# Side-chain replacements in a minibinder against a dienelactone hydrolase family protein

A phenylalanine at the end of a β-strand marked the site on the target, a dienelactone hydrolase family protein, with helices and loops lying around it. An 86-residue minibinder was varied against this target, and each variant was made from the running best and compared with it. All structures were predicted, and every statement about binding was computed from them rather than measured.

Target sequence: MAADLPERLVYAGFSLGAVPAQKLAQTRPGAAGARRYYSCVPLEAFGGVWPEGVPVQIHAMDTDPCFVGEGDVDAAREVAAHAEDAELFLYPGDQHYFADSTLPSYRPEAAALLRARTLEFLATV

Starting binder sequence: MNKLNFKLDPEGKVLEAYDYNGKLIKKYEGKASVKDIINFFSSVYKKQKNELNKEVSVLVISFPPFSKKDPKYKEILKELLKFVDQ

This is the structural model for those sequences.
């Protein structure tokens, strides 16, 4: 399945999905970029190195208990410090899935900013 | 920019795939095993492969909220990591 994917991809993951997306971005050649929403795992999970030339953004709320209380924020800071072109965006609030308008966790102002940053990132990669 | 967006509902009973404009491409209803999920992703990707080009495309992996303490979290994660290794 993954071997059939084109090489020049942006790998984006939401929550649990961020883990396999991170694996793809760290281990497949030629990744165009990476996006992490609400979750991040340590670099050591997939070889300890962020690939050269692969931009990455990580987005989460600054008091989201799933992100802050379970170690994801520490992993996100590690990725941001290691990767050449990395941004960690922490939004005020405590919601997991704050950008999903179908859920009660939806926070429109933060979601709009996340969406704008996503579109800008995709336009530049 | 071509985009495939995959969504699984919290109960694992609905899989949906959307194109860049948010239009529904394919839907699966019914309890899905990990194999069913992998087959669904593969079939949607194959259907859209001719619309993906050499320019950048986005692969989105989105899952409902699961507690990391939930045994389903670890089981699903393990199978997804096997899937991406193939």
């Amino acid at each position: 399945m993954a071997a059939d994917l084109p090489e020049r991809l942006v790998y984006a993951g939401f929550s649990l999905g961020a883990v396999p997306a991170q694996k793809l971005a760290q281990t497949r050649p030629g990744a165009a970029g990476a996006r992490r929403y609400y979750s991040c795992v340590p670099l050591e999970a997939f070889g300890g190195v962020w690939p050269e030339g692969v931009p990455v953004q990580i987005h989460a709320m600054d008091t989201d208990p799933c992100f802050v209380g379970e170690g994801d924020v520490d992993a996100a800071r590690e990725v941001a410090a290691h990767a050449e072109d990395a941004e960690l965006f922490l939004y005020p609030g405590d919601q997991h899935y704050f950008a999903d308008s179908t859920l009660p966790s939806y926070r429109p102002e933060a979601a709009a900013l996340l969406r704008a940053r996503t579109l800008e990132f995709l336009a530049t990669v | 920019m071509n985009k495939l967006n995959f969504k699984l509902d919290p109960e694992g009973k609905v899989l949906e795939a959307y194109d860049y404009n948010g239009k529904l491409i394919k839907k699966y209803e019914g309890k899905a095993s990990v194999k069913d999920i992998i087959n669904f992703f593969s079939s949607v990707y194959k259907k859209q492969k001719n619309e993906l080009n050499k320019e950048v495309s986005v692969l989105v992996i989105s899952f409902p909220p699961f507690s990391k303490k939930d045994p389903k979290y670890k089981e699903i994660l393990k199978e997804l990591l096997k899937f991406v290794d193939q």

(1) Y45L, in the binder's first helix, was combined with V56P, in a loop. The starting design had no reliable placement on the target, so neither old residue had assignable contacts. The modelled interface improved greatly, and the variant became the running best. L45 grazed target L5, and P56 grazed target R8. Such light contacts hardly explained the gain. Proline may have stiffened the approach to the binder's fourth strand, but neither replacement was tested alone.

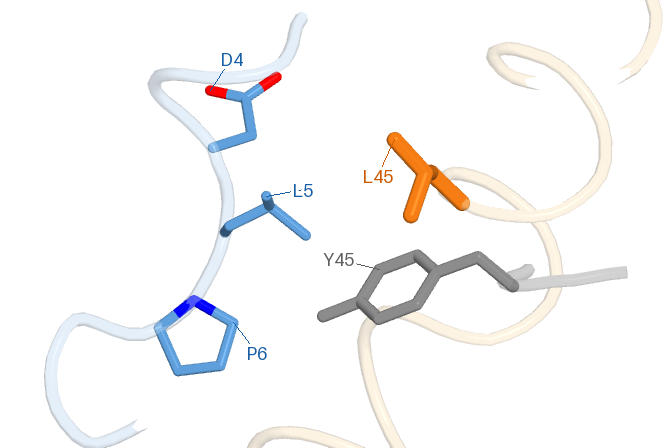
Y45L near target D4, L5 and P6, with the old side chain in gray, the new one in orange and target residues in blue. In every panel, a dashed line is a polar contact in that particular model; some don't hold up in repeat predictions, and the text doesn't count them.

(2) L80R replaced a leucine of the second helix that lightly touched target P20. The replacement was predicted to impair binding severely and was dropped. The binder could no longer be placed with confidence, possibly because a long, charged side chain was poorly accommodated beside the nonpolar proline ring.

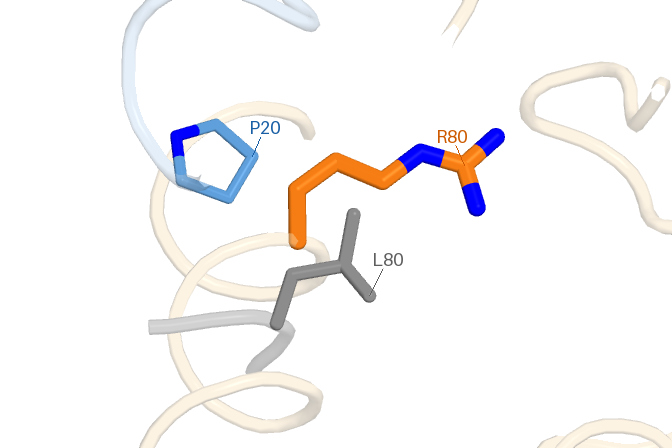
L80R beside target P20.

(3) I61L was paired with L80V. Binder I61, in the fourth strand, formed backbone hydrogen bonds with target A12 and F14 and rested on G17 and P20, while binder L80 grazed P20. The modelled interface deteriorated sharply, and neither replacement was kept. L61 retained those contacts and added target A21, V80 packed against P20, and binder I76 reached target L16. However, binder L81 lost its hydrogen bond to target K23, and binder V84 lost its packing there. The altered side-chain shapes may have shifted the second helix.

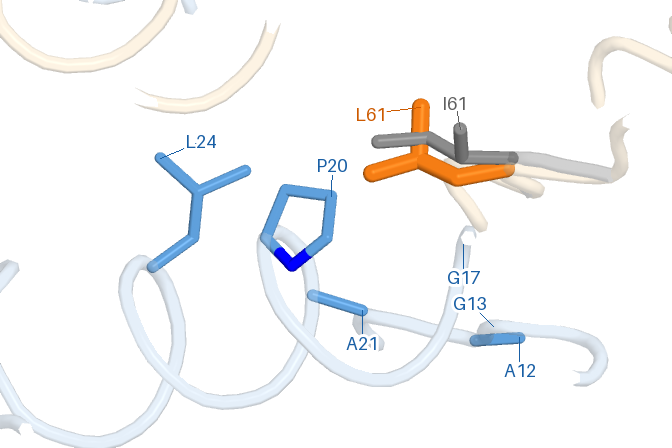
I61L among target A12, G17, P20 and A21.

(4) S62L changed a fourth-strand serine lying against target F14, and P64I changed a loop proline that brushed target Y97. Together they were predicted to weaken binding greatly, so the running best stood. L62 made a backbone hydrogen bond with F14 and touched target G17, while I64 met target L16 and had a backbone hydrogen bond to Y97. Binder I76 and V84 gained packing, but binder F63 lost contacts with G17 and Y97, and binder P65 left target L103. The added bulk or the missing proline probably rearranged this segment.

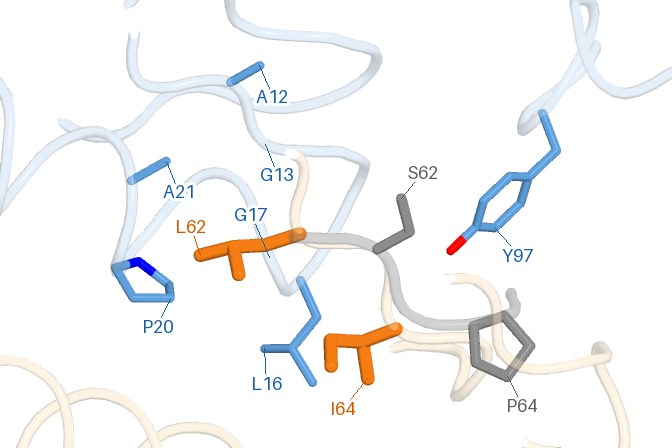
S62L and P64I with target L16, G17, P20 and Y97.

(5) L77Y replaced a second-helix leucine that sat against target V19. A large deterioration of the modelled interface followed, and leucine was retained. The tyrosine reached target L16 as well as V19, while binder P65 lost target L103. The larger ring may have fitted poorly against the target helix despite touching more of it.

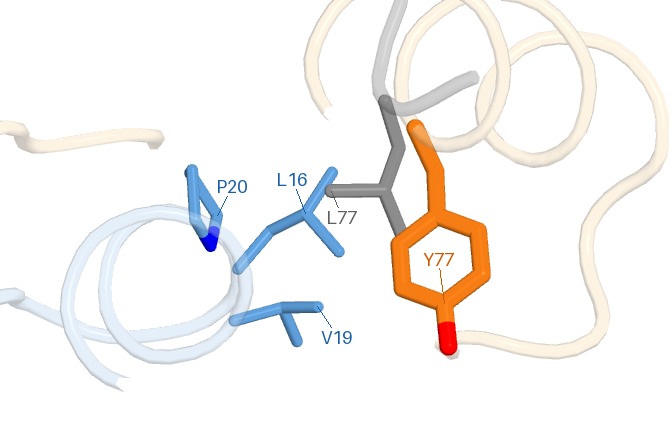
L77Y with target L16, V19 and P20.

(6) L45A shortened the first-helix leucine that grazed target L5. It was predicted to impair binding and was not carried forward. Alanine still grazed L5, so the contacts did not explain the difference.

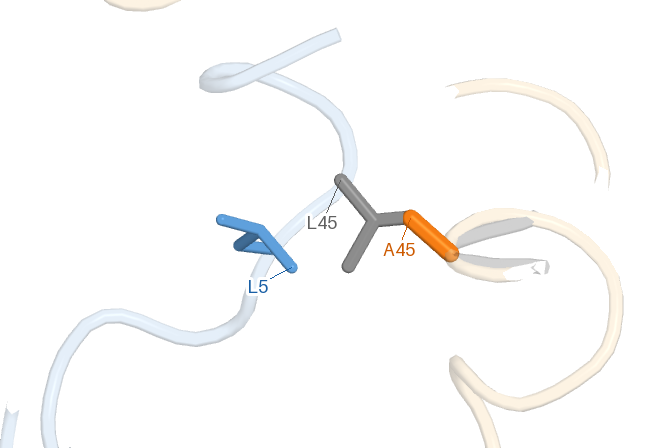
L45A beside target L5.

(7) S62D and F83Y were made together. Binder S62 had packed against target F14, and F83, in the second helix, against target M1. The pair was predicted to strengthen binding, and both entered the running best. Each new residue preserved the old packing and added a hydrogen bond, D62 to target Y97 and Y83 to the backbone of target M1. Adding polar partners without giving up packing plausibly helped, although the contributions could not be separated.

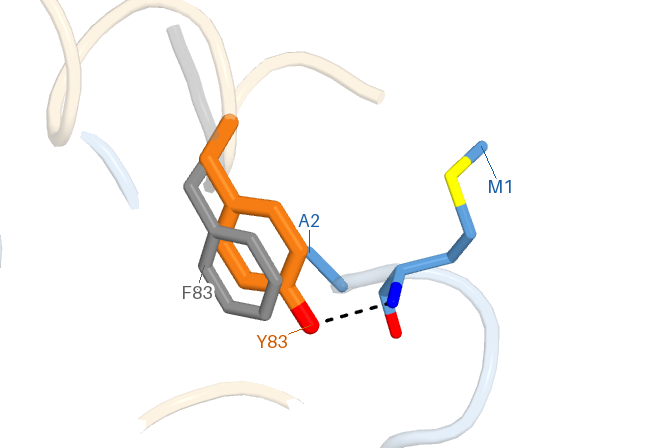
F83Y with target M1 and A2.

(8) L8A trimmed a first-strand leucine that had no persistent contact with the target. The modelled interface deteriorated, and the variant was set aside. Alanine likewise made no steady contact. Elsewhere, binder K7 formed a salt bridge with target D100 and binder E55 met target R8, but binder D62 came near the like-charged D100 and binder L77 lost target L16. The effect was presumably indirect, perhaps passing through the binder's own fold.

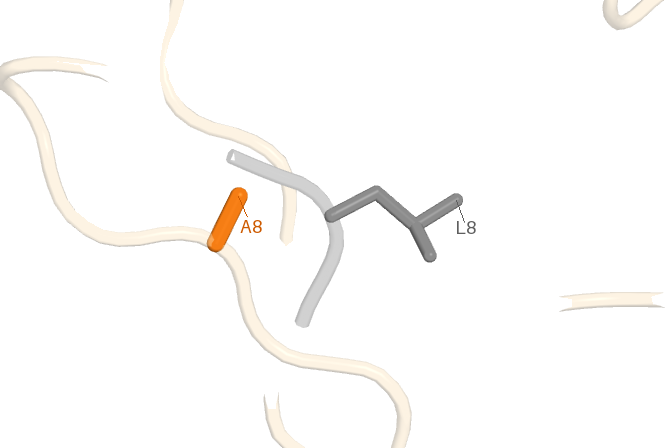
L8A, with no target residue near enough to be drawn.

(9) Q86L replaced the binder's last residue, whose backbone was hydrogen-bonded to that of target A3. It was predicted to weaken binding substantially, and glutamine stayed. The backbone bond survived, while binder L77 lost its contact with target L16. A polar side chain may suit this chain end better, but the local contacts did not account for so large a change.

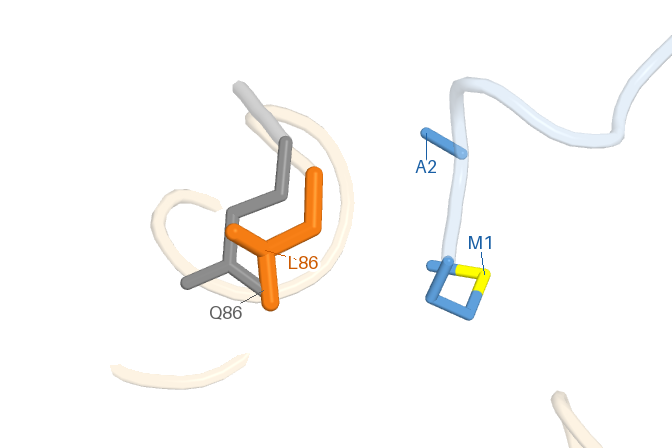
Q86L near target M1 and A2.

(10) P65A replaced a proline that lay against target Y97, in the loop after the fourth strand. The modelled interface improved, making this variant the running best. A65 formed backbone hydrogen bonds to target S15 and H96 and packed against L16. In addition, binder D62 settled against Y97, and binder K68 gained a backbone hydrogen bond to target E70. Removing the proline ring frees a backbone NH and relaxes the chain, which probably let the loop fit more closely.

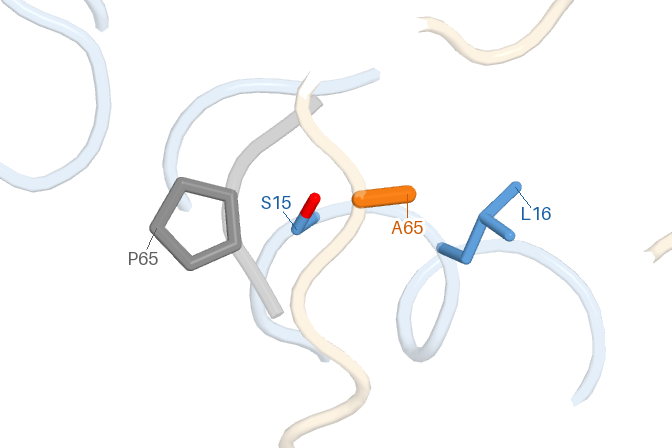
P65A with target S15 and L16, the old binder superimposed on the new pose.

(11) D62L was combined with F66P. Binder D62 had touched target F14 and Y97 and hydrogen-bonded to the latter, while the binder's loop residue F66 had lain against target H96 and Y97. The combination was predicted to impair binding severely and was discarded. No dependable pose remained. Loss of the aspartate's hydrogen bond, loss of aromatic packing or a proline-constrained loop could each have contributed.

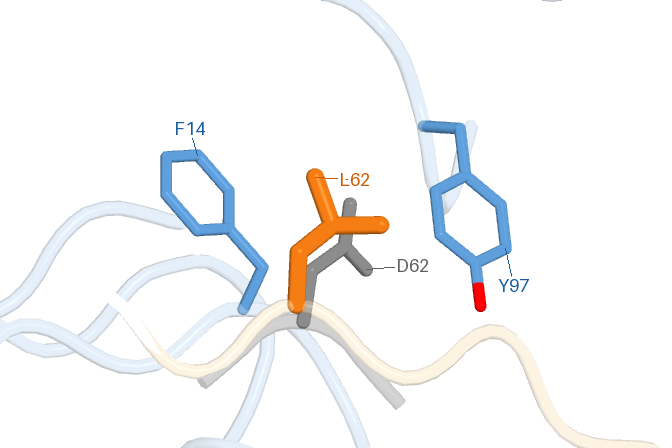
D62L with target F14 and Y97.

(12) L45M exchanged the first-helix leucine, which by now packed against target M1. The modelled interface deteriorated, so leucine remained. Methionine lay against target L5 instead, binder L52 gained target L9, and binder V58 lost target L122. Taken with the alanine variant, this suggested a preference for leucine's size and branched shape.

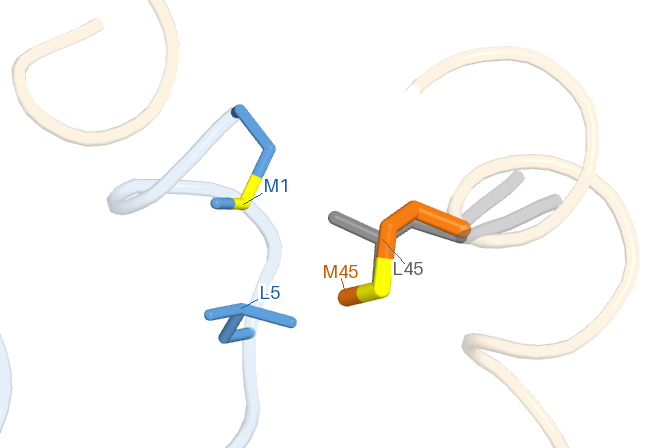
L45M with target M1 and L5.

(13) L59A shortened a fourth-strand leucine that rested on target Y11 and formed backbone hydrogen bonds with target V10 and A12. Binding was predicted to weaken greatly, and the replacement was rejected. The binder had no well-defined position on the target. Because alanine can make the same backbone bonds, the result implied that the leucine side chain supported the strand pairing, through packing or a greater tendency to form a strand.

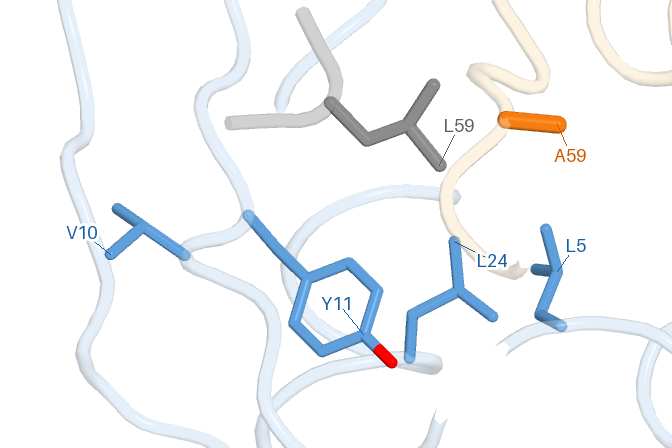
L59A with target L5, V10, Y11 and L24, the variant superimposed on the earlier design's pose.

(14) S67R and L80Q altered lightly engaged residues, a loop serine that brushed target E70 and the helical leucine that brushed target P20. The modelled interface deteriorated markedly, leaving the running best as it was. No reliable placement emerged, so there was no evidence of a salt bridge between R67 and E70. The result resembled that of L80R and was consistent with a cost for polarity at position 80, though S67R may also have contributed.

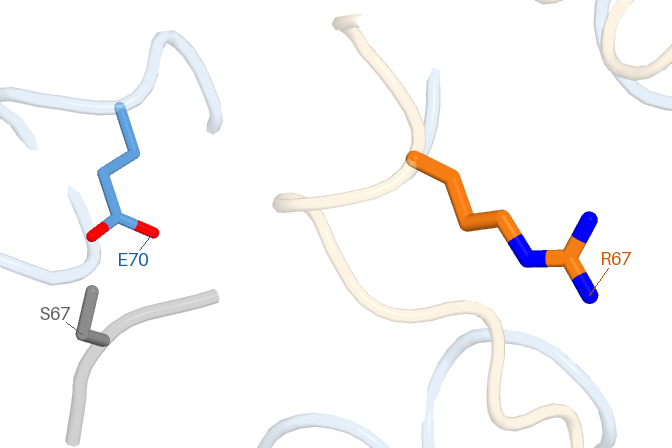
S67R beside target E70, the variant overlaid on the earlier design's pose.

(15) L77I substituted an isomer for the second-helix leucine that touched target L16 and V19. Predicted binding was essentially unchanged, and the running best kept leucine. Isoleucine held the same contacts, while binder I61 gained target A21 and binder L81 lost its hydrogen bond to target K23. The position appeared to tolerate an aliphatic side chain of equal size more readily than tyrosine.

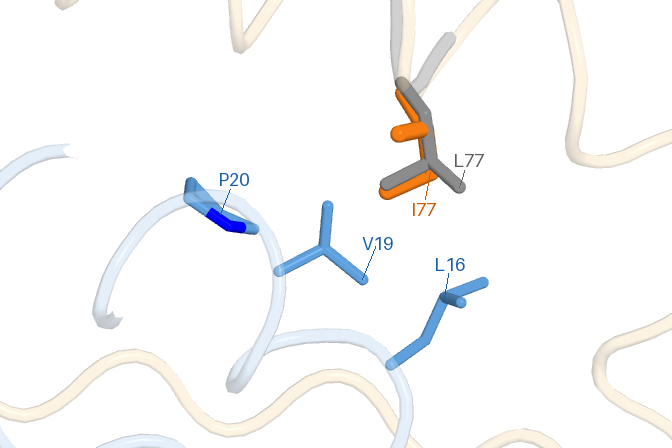
L77I with target L16, V19 and P20.

(16) A65H enlarged the loop alanine that packed against target L16 and had backbone hydrogen bonds to target S15 and H96. The replacement was predicted to impair binding and was not kept. Histidine retained the bond to S15 and lay against target C66 and H96, but gave up the bond to H96 and the L16 contact. Binder D62 and P64 lost packing on target Y97, as did binder F66 on H96, although binder K7, F41 and L59 gained contacts elsewhere. The bulkier ring probably displaced the loop.

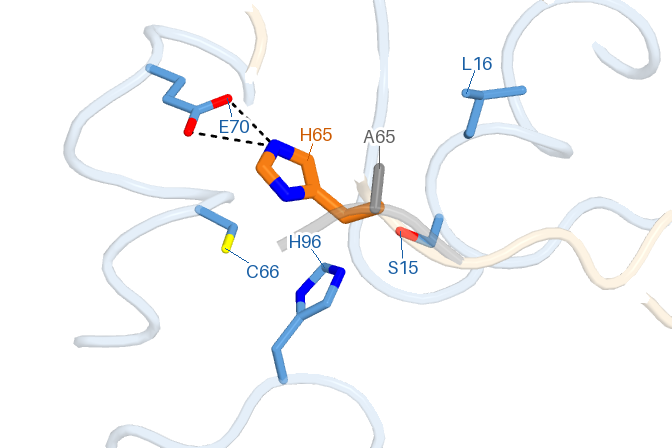
A65H among target S15, L16, C66 and H96.

(17) I61Y was made with L80I. Binder I61 had paired with the backbone of target A12 and F14 and rested on G17 and P20, and binder L80 had grazed P20. The modelled interface deteriorated greatly, and both replacements were dropped. The complex could not be modelled with confidence. Tyrosine may have been too large for the space against the target helix, but, as in variant 3, positions 61 and 80 changed together.

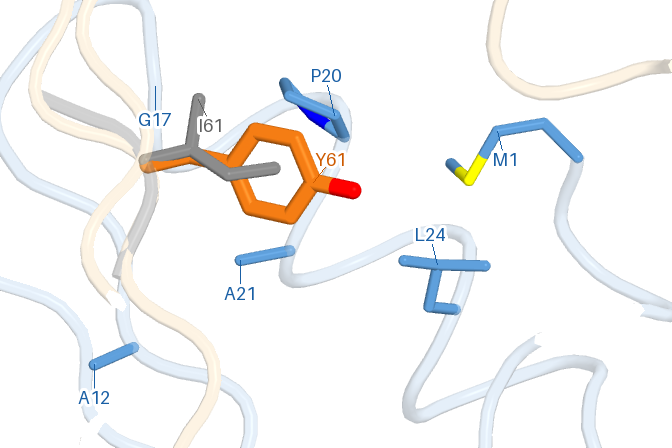
I61Y among target A12, G17, P20, A21 and L24.

(18) V58I was paired with Q86V. Binder V58, in the fourth strand, had packed against target V10 and L122, and binder Q86 had shared a backbone hydrogen bond with target A3. The pair was predicted to weaken binding sharply and was not adopted. I58 added target A12, whereas V86 lost the hydrogen bond and only skimmed target A2 and A3. Binder F63 and L80 gained contacts, but binder D62 lost packing on target Y97, and binder K68 lost target L16 and E70. A nonpolar terminus may again have been costly, although a shift caused by I58 could not be excluded.

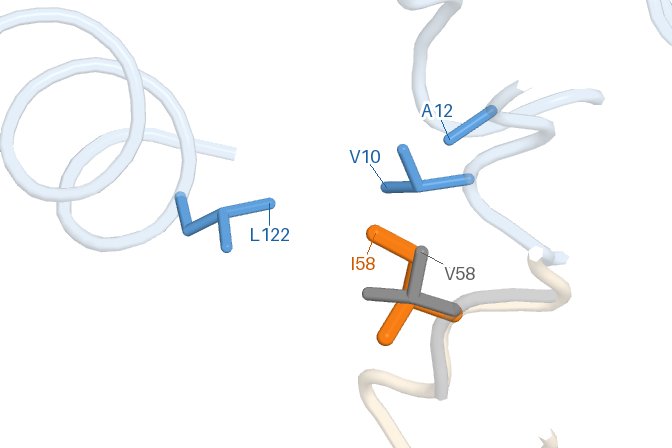
V58I with target V10, A12 and L122.

The best design overall was variant 10, which carried Y45L, V56P, S62D, P65A and F83Y. Its interface was modelled with confidence, and it was predicted to bind far better than the starting design.

Final binder sequence: MNKLNFKLDPEGKVLEAYDYNGKLIKKYEGKASVKDIINFFSSVLKKQKNELNKEPSVLVIDFPAFSKKDPKYKEILKELLKYVDQ

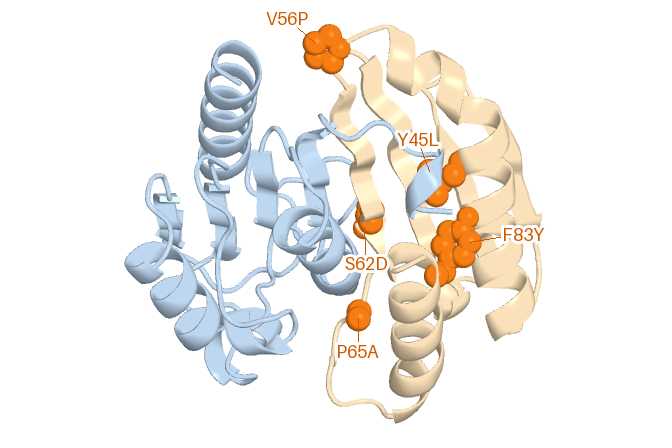
The whole final complex, with the target in pale blue, the binder in pale orange and side chains that differ from the start as orange spheres.

The predictions favored a binder whose strand, residues 57 to 63, paired backbone to backbone with the target from V10 to L16. Aliphatic side chains lined this pairing, with binder V58 against target V10 and L122, L59 against target Y11, and I61 against target G17 and P20. Near target H96 and Y97, the favored binder offered a hydrogen-bond acceptor at 62, a small residue with a free backbone NH at 65 and an aromatic ring at 66. Along the target helix from L16 to L24, it presented medium-sized aliphatic residues at 77, 81 and 84, flanked by salt bridges from binder K68 to target D72 and from binder D85 to target K23. Leucine was preferred at binder positions 8, 45 and 80, and glutamine at 86, while P56, D62 and Y83 were supported only as members of pairs.

The predictions disfavored trimming binder L8, L45 or L59 to alanine, and placing methionine at 45, a ring at 65 or 77, arginine at 80 or a nonpolar residue at 86. Leucine at 62 and changes at 61 also fared poorly, though only ever tested alongside other replacements. Extra hydrophobic contact was not enough in itself, and the models generally favored preserving the fit of the strand, the loop and the second helix together.